The binder covered a mostly β-stranded surface of a SnoaL-like domain-containing protein from Nectriaceae. Aromatic and aliphatic side chains lay there among polar and charged ones, and a stretch of helix added acidic residues to the site.

Target sequence: MTSTSSHVNWTSSLDKYEKGFESIFIGEPATTQADLERLFTEDYTSIVDGKSIEFPESVEHIQHLRQVTTAIKVQVTHFLRQGNQLAERHFVTAEFSNKPPSKYEVFLFATVDESGRIERLVETLRQMDGLEEHKNLGSARA

The starting design was a minibinder of 78 residues: MKPYDYLAELELEPPSGTPAVWGLKEEDGKYVLLVFDAKDPDEENYIRVESEDLHDVMAKAMDLAFERYGEFEGQELR

Modelled complex:
């Protein structure tokens, strides 16, 4: 039974990573935790814009993004994978109802497990265009 | 107390055989990236990048990663 573990190494190439990363932001808020568990390890931790974010907080933030955005497009321009290390640069365009879109530049470094799920990441985002209220859309808002 | 302590080091191993260790920390109101040879931890040989803006440090870190490893397999650009 070759697909029981769903060994899609989503971090193994630029195209797979781009689609996997974009999938984080697309879907029903109710399925967010399950969707993230397919992409990140059980002991996942992150640092986003200098702030440590635990997995439940990440789930909450993505649930919010899925509720408030009408579209998300991810474009990866630089992708480096070596061993269990990953480095990448991407851009996000986020669309909203009745508001102008926002664009962000992202730099991200991560480690991955044997199945290609992310164990740890460090990332920063910079808003390139959009409303001030959307400046920190991808970082922690507690 | 610092708001974050990034001792999660990134070790990239180029085909030339010497892993580089990457440490990101906060020091004196600036974000600091240190890159050093795992086999030669002498501080005089560290690459040091710093800025008050964390995104700028990450951009420089990405430039260094691609400059150092960009000629090897595992890199993709679009």
């Amino acid at each position: 039974m070759t697909s029981t573990s769903s060994h899609v190494n989503w971090t193994s190439s630029l195209d797979k990573y781009e689609k996997g990363f974009e999938s984080i932001f697309i879907g029903e808020p109710a399925t967010t935790q399950a969707d993230l568990e397919r992409l990140f390890t059980e002991d996942y931790t992150s640092i986003v814009d200098g702030k440590s974010i635990e997995f439940p907080e990440s789930v909450e933030h993505i649930q919010h993004l899925r509720q408030v955005t009408t579209a998300i497009k991810v474009q990866v321009t630089h992708f480096l994978r070596q061993g269990n290390q990953l480095a990448e640069r991407h851009f996000v365009t986020a669309e909203f109802s009745n508001k102008p879109p926002s664009k962000y530049e992202v730099f991200l470094f991560a480690t991955v497990d044997e199945s290609g799920r992310i164990e740890r990441l460090v990332e920063t985002l910079r808003q390139m265009d959009g409303l001030e209220e959307h400046k920190n859309l991808g970082s922690a808002r507690a | 107390m610092k708001p974050y302590d990034y001792l999660a080091e990134l070790e990239l191993e180029p085909p030339s055989g010497t892993p580089a260790v990457w440490g990101l920390k906060e020091e004196d109101g600036k974000y600091v990236l240190l890159v050093f040879d795992a086999k030669d931890p002498d501080e005089e040989n560290y690459i040091r990048v710093e800025s008050e803006d964390l995104h700028d440090v990450m951009a420089k870190a990405m430039d260094l990663a691609f400059e150092r490893y960009g000629e090897f397999e595992g890199q993709e650009l679009r």

All structures and binding outcomes described here were computed, and none was measured in an experiment. Each candidate was made from the best design up to that point, called the reference, and compared with it. Mutations always refer to the binder.

The first candidate carried A20Y, at a position in the binder's second strand that had no steady contact with the target. Predicted binding was essentially unchanged, and the starting design remained the reference. The tyrosine did not engage the target either, which probably explains its lack of effect in this design.

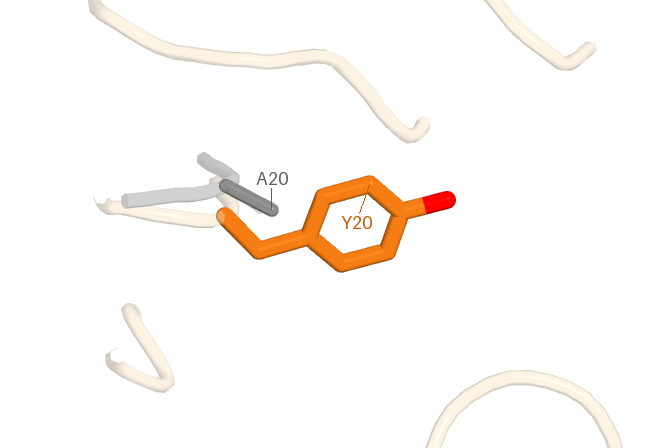
A20Y is shown with the old side chain in gray and the new one in orange; target residues, blue in the close-ups, are too distant to appear here. The close-ups each come from a single predicted structure, whose polar contacts are dashed; the description keeps to bonds found in a majority of the models.

F66N changed a residue of the binder's helix that rested against target H78, F79 and L80. The calculation strongly disfavored it, and it was dropped. No reliable binding arrangement emerged. A small polar amide was probably a poor substitute for a nonpolar side chain beside this largely hydrophobic patch.

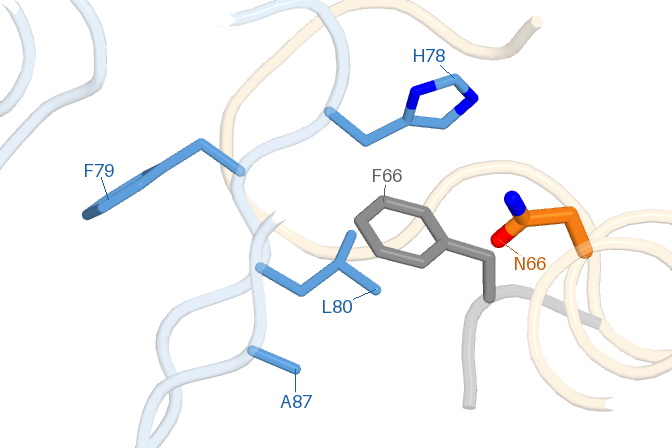
F66N is shown with target H78, F79, L80 and A87.

M58I+Y69F+G74E altered the helix and the loop after it. M58 had lain against target F107, F109, V122, E123 and T124, Y69 had touched L80, and G74 had shared a backbone hydrogen bond with R81. Predicted binding was greatly reduced, with no dependable model of the complex. A branched isoleucine may have fitted poorly where the flexible methionine sat, or the loop may have needed glycine's freedom, but the effects could not be separated.

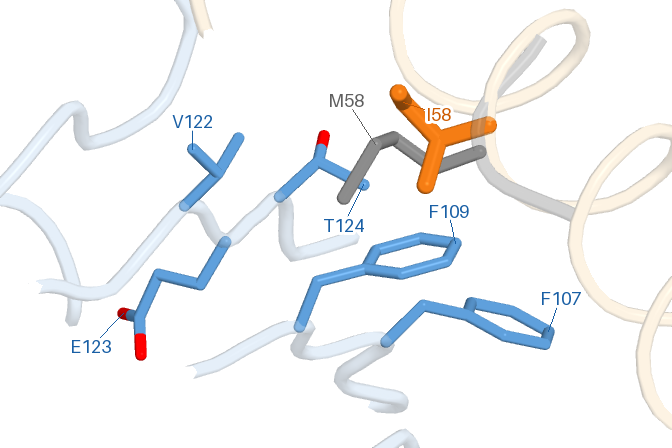
M58I appears with target F107, F109, V122, E123 and T124.

In L12Y+A61I, larger side chains replaced a first-strand leucine that touched target Q85 and a helix alanine that touched F109. The pair was predicted to be deleterious and was not kept. Y12 met target L80 instead of Q85, while I61 stayed on F109. Added bulk at either position may have disturbed the fit.

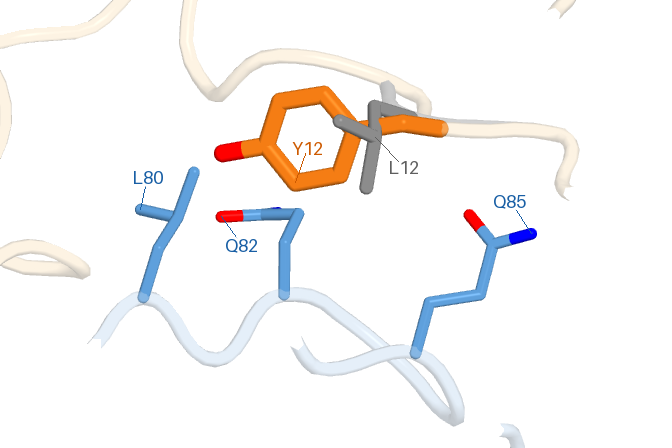
L12Y is drawn beside target L80, Q82 and Q85.

L10V+Q75F+R78Y involved both ends of the binder. L10 had contacted target Q85 and F109, and Q75 had grazed F79 and L80. The terminal R78 had leaned on target L14, formed salt bridges with D15 and E18, and paired its backbone with that of T77. This candidate was strongly disfavored and could not be placed on the target with confidence. Shortening the side chain at position 10 or adding aromatic rings to the tail could have been responsible.

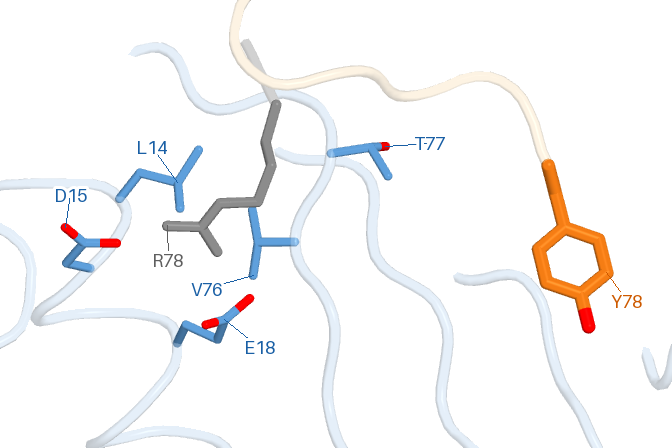
R78Y is shown with target L14, D15, E18, V76 and T77.

E44A removed a negative charge from a loop position with no persistent target contact. It was predicted to be beneficial, and this candidate became the reference. A44 also stayed clear of the target, but contacts changed elsewhere. Binder L12, Y31 and L33 gained target Q82, G50 and F109, respectively, while M58 lost V122 and E123, and A61 lost F109. The benefit was presumably indirect, and the contacts did not reveal its cause.

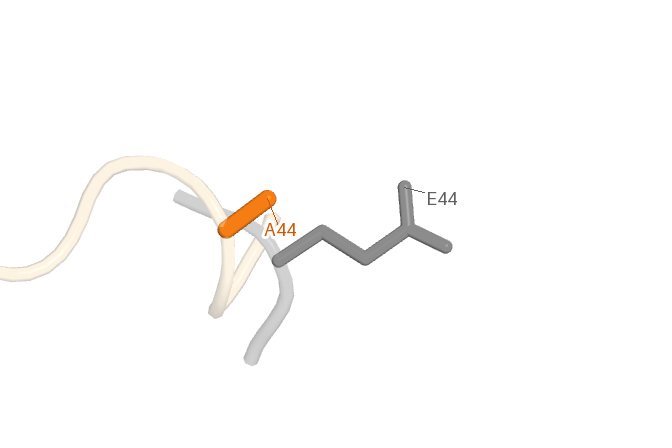
E44A is shown with no target residue near enough to draw.

A59G took the methyl group from a helix residue that sat against target F107. The mutation was predicted to be neutral, so the reference stayed. Glycine only brushed F107, and binder M62 lost contact with target R89. The alanine's small contact apparently contributed little.

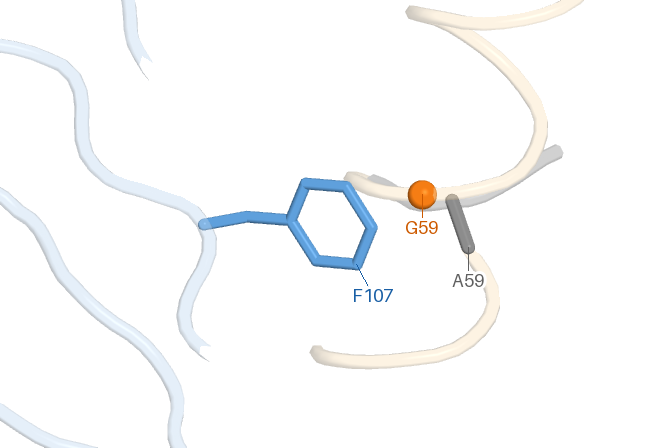
A59G appears next to target F107.

E9L+F66L put leucine in place of a first-strand glutamate that grazed target Q85 and of the helix phenylalanine, which in this reference rested on H78. Predicted binding improved, and both mutations joined E44A in the reference. L9 still only skimmed Q85, and L66 lightly touched H78 and L80. Binder W22 gained target L80, and M62 exchanged R89 for A87 and E88, while L12 lost Q85 and Y31 lost G50. Unlike asparagine, leucine kept position 66 nonpolar and may have let its neighbors settle, although neither mutation was tested alone.

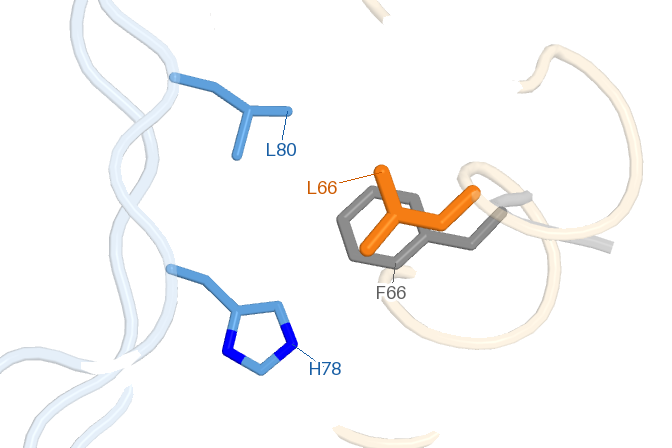
F66L is drawn with target H78 and L80.

L12A+Q75M shortened a leucine that now lay against target L80 and Q82, and replaced a tail glutamine in light contact with F79 and L80. The calculation disfavored the pair. A12 made no steady contact, M75 reached L80, and the binder shifted. Among other changes, the backbone hydrogen bond to target Q85 passed from binder E11 to W22, and L7 and A8 lost target I47 and F109. L12 may have helped hold the first strand in place.

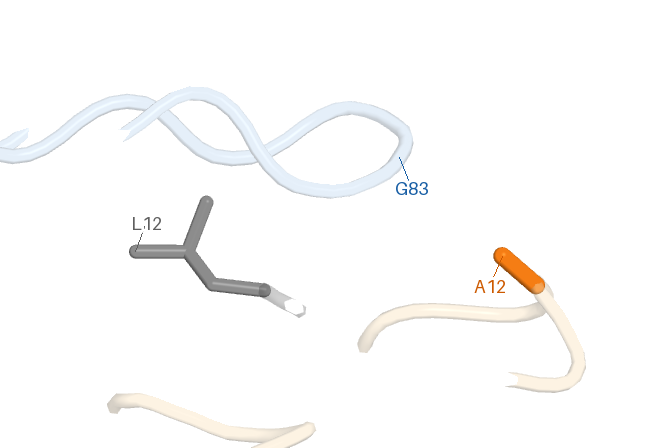
L12A is shown near target G83.

L12H+H55E changed the same leucine along with a helix histidine, which had hydrogen-bonded to target E105 and nestled against F107, T124, L125 and R126. The combination was predicted to be highly deleterious, and no trustworthy complex was obtained. A glutamate facing target E105 would be expected to repel it, though the more polar residue at position 12 may also have contributed.

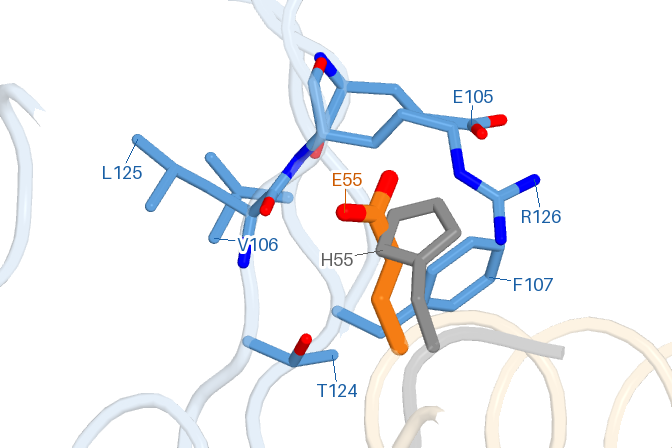
H55E appears among target E105, V106, F107, T124, L125 and R126.

M58I+M62L exchanged the helix methionines for branched residues. M58 had covered target F107, L108, F109 and T124, and M62 had reached H78, A87, E88 and F107. Predicted binding fell sharply, leaving the binder's position uncertain. Both replacements were hydrophobic, so reach and shape probably mattered here. Both candidates containing M58I fared badly, but neither isolated it.

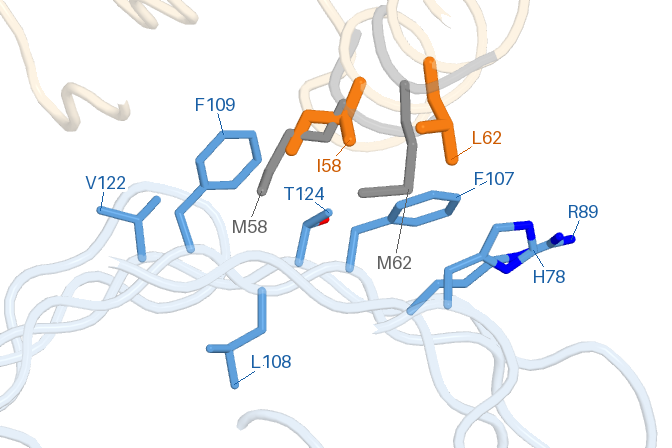
M58I+M62L is shown with target H78, R89, F107, L108, F109, V122 and T124.

L10K+M58Y+A59V acted around target F107 and F109. Binder L10 had touched Q85 and F109, M58 had spanned F107 to F109 and T124, and A59 had met F107. The calculation heavily disfavored this candidate. K10 had no stable contact, whereas V59 kept F107 and Y58 lay across both phenylalanines and hydrogen-bonded to the backbone of target E123. The binder moved, and its L7, A8 and E11 lost their target contacts. Charge at position 10 or extra bulk on the helix may have pried the first strand away.

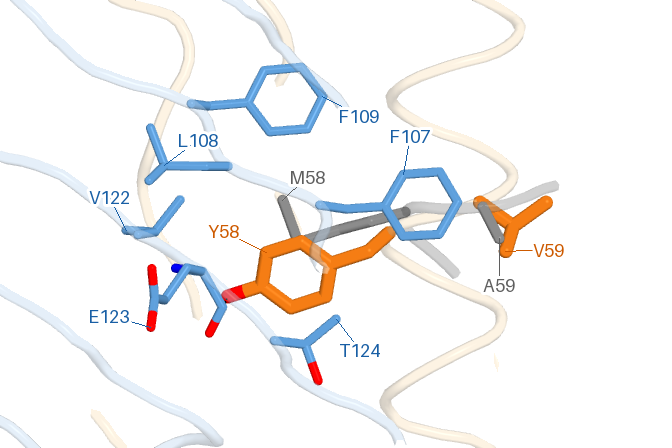
M58Y+A59V is drawn with target F107, L108, F109, V122, E123 and T124.

L10W+E13L enlarged the leucine on target Q85 and F109 and replaced a loop glutamate whose backbone bonded to Q82. Predicted binding was reduced. L13 kept the backbone bond, and W10 lay on F109 and V122. The helix gained some contacts, but binder L7, A8 and L12 lost target I47, F109 and L80, respectively. The tryptophan may have been too large for the strand to stay seated.

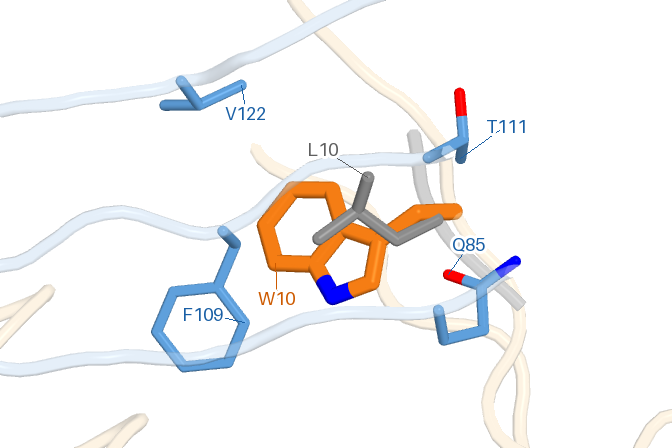
L10W appears with target Q85, F109, T111 and V122.

A20Y was tried again, now in the reference carrying E9L+E44A+F66L, where A20 still had no steady target contact. It was predicted to be strongly deleterious. Y20 remained away from the target, and the contacts gained elsewhere (binder M62 with L80, L66 with H78, and G74 with the backbone of R81) did not explain the result. Since the same mutation had been neutral earlier, its effect appeared to depend on the rest of the sequence.

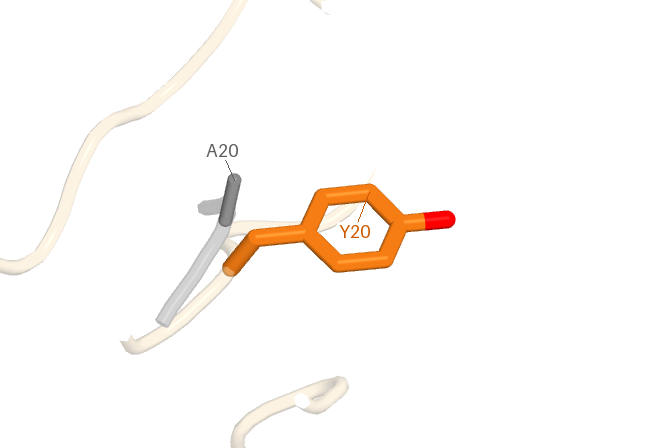
A20Y is shown without target residues, none being close enough to draw.

P15K+A59G+K60E combined removal of the methyl group on target F107 with changes at a loop proline and a helix lysine, neither in steady contact with the target. The calculation favored the combination, and it became the reference. K15 and E60 stayed off the interface, and G59 grazed F107. A59G alone had been neutral in an earlier reference, which hints at a role for the other mutations, perhaps through loop flexibility or charge. The contacts offered no explanation.

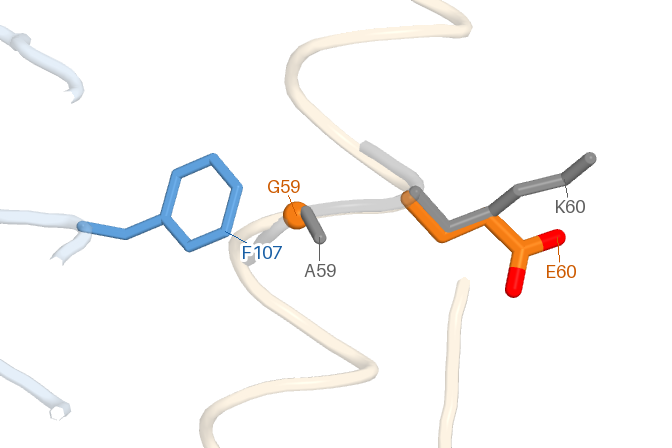
A59G+K60E is drawn with target F107.

E13R reversed the charge of the loop residue whose backbone hydrogen-bonded to target Q82. Predicted binding was about the same, and the mutation was not carried forward. Arginine preserved the bond, as might be expected for an interaction that does not use the side chain.

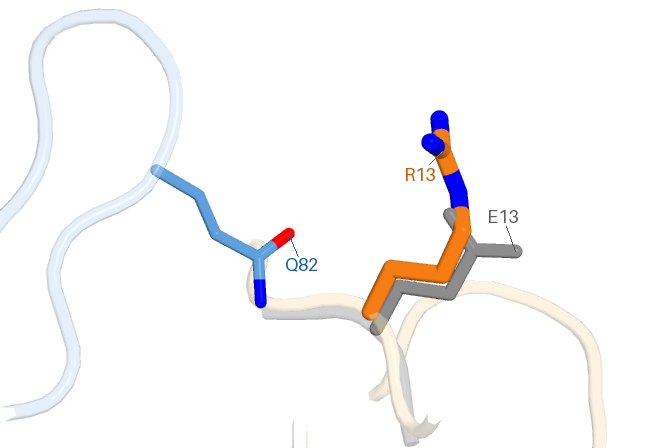
E13R is shown beside target Q82.

W22Y+H55Y introduced tyrosines into the second strand and the helix. W22 had bridged target L80 and F109, while H55 had hydrogen-bonded to E105 and T124 and contacted F107, L125 and R126. A large reduction in predicted binding followed. Y22 kept F109 but lost L80, and Y55 kept the histidine's neighbors and its bond to E105 but not the bond to T124. Either loss may have mattered, suggesting that an aromatic ring alone was insufficient at one or both positions.

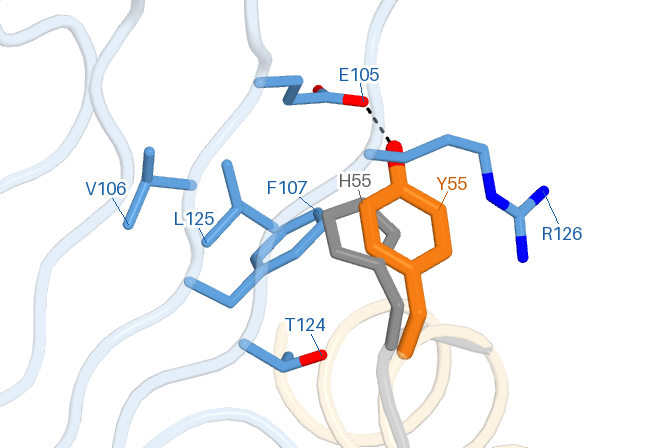
H55Y appears with target E105, V106, F107, T124, L125 and R126.

R78G removed the terminal side chain that lay on target L14 and formed salt bridges with D15 and E18. It was predicted to be neutral, and the reference was retained. Glycine kept the backbone pairing with target T77. Binder E76 gained S13 and F79, while M62 lost H78 and E73 lost its bond to Q82. The salt bridges apparently added little, as is common for ion pairs exposed to water, so their loss alone probably did not account for the outcome of L10V+Q75F+R78Y.

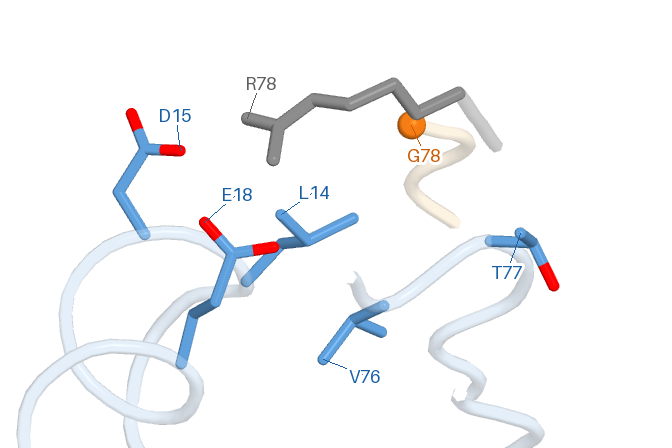
R78G is drawn with target L14, D15, E18, V76 and T77.

The best design overall carried E9L+P15K+E44A+A59G+K60E+F66L, and its predicted binding was greatly improved over the start, with a confidently modelled interface.

Its sequence was: MKPYDYLALLELEPKSGTPAVWGLKEEDGKYVLLVFDAKDPDEANYIRVESEDLHDVMGEAMDLALERYGEFEGQELR

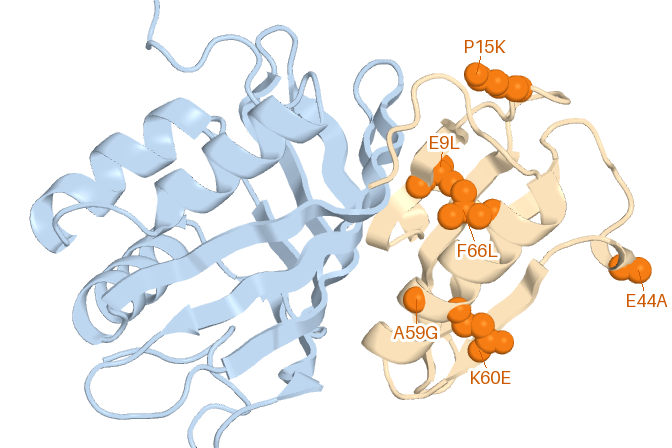
The whole final complex is shown with the target in pale blue, the binder in pale orange, and the side chains that differ from the start as orange spheres.

Taken together, the predictions favored a binder that covered target L80, F107 and F109 with closely fitting nonpolar side chains. L10, L12, W22 and L33 supplied these from the strands, the flexible M58 and M62 from the helix, and F72 from the following loop. Beside that patch, binder H55 hydrogen-bonded to target E105 and T124, while D53 and D56, which were never varied, paired with R126. Binder E11, E13, E73, E76 and R78 added hydrogen bonds through their backbones, and side-chain identity appeared to matter little for E13R and R78G. Position 59 tolerated alanine or glycine, and position 66 accepted phenylalanine or leucine.

The predictions argued against asparagine at 66 and, in the later reference, tyrosine at 20. They also disfavored every candidate that changed L10, L12, W22, H55, M58 or M62, although these were changed only in combinations. The favored course was to preserve the size, shape and polarity of those residues and to vary positions at the edge of the interface or outside it, where the predicted gains arose.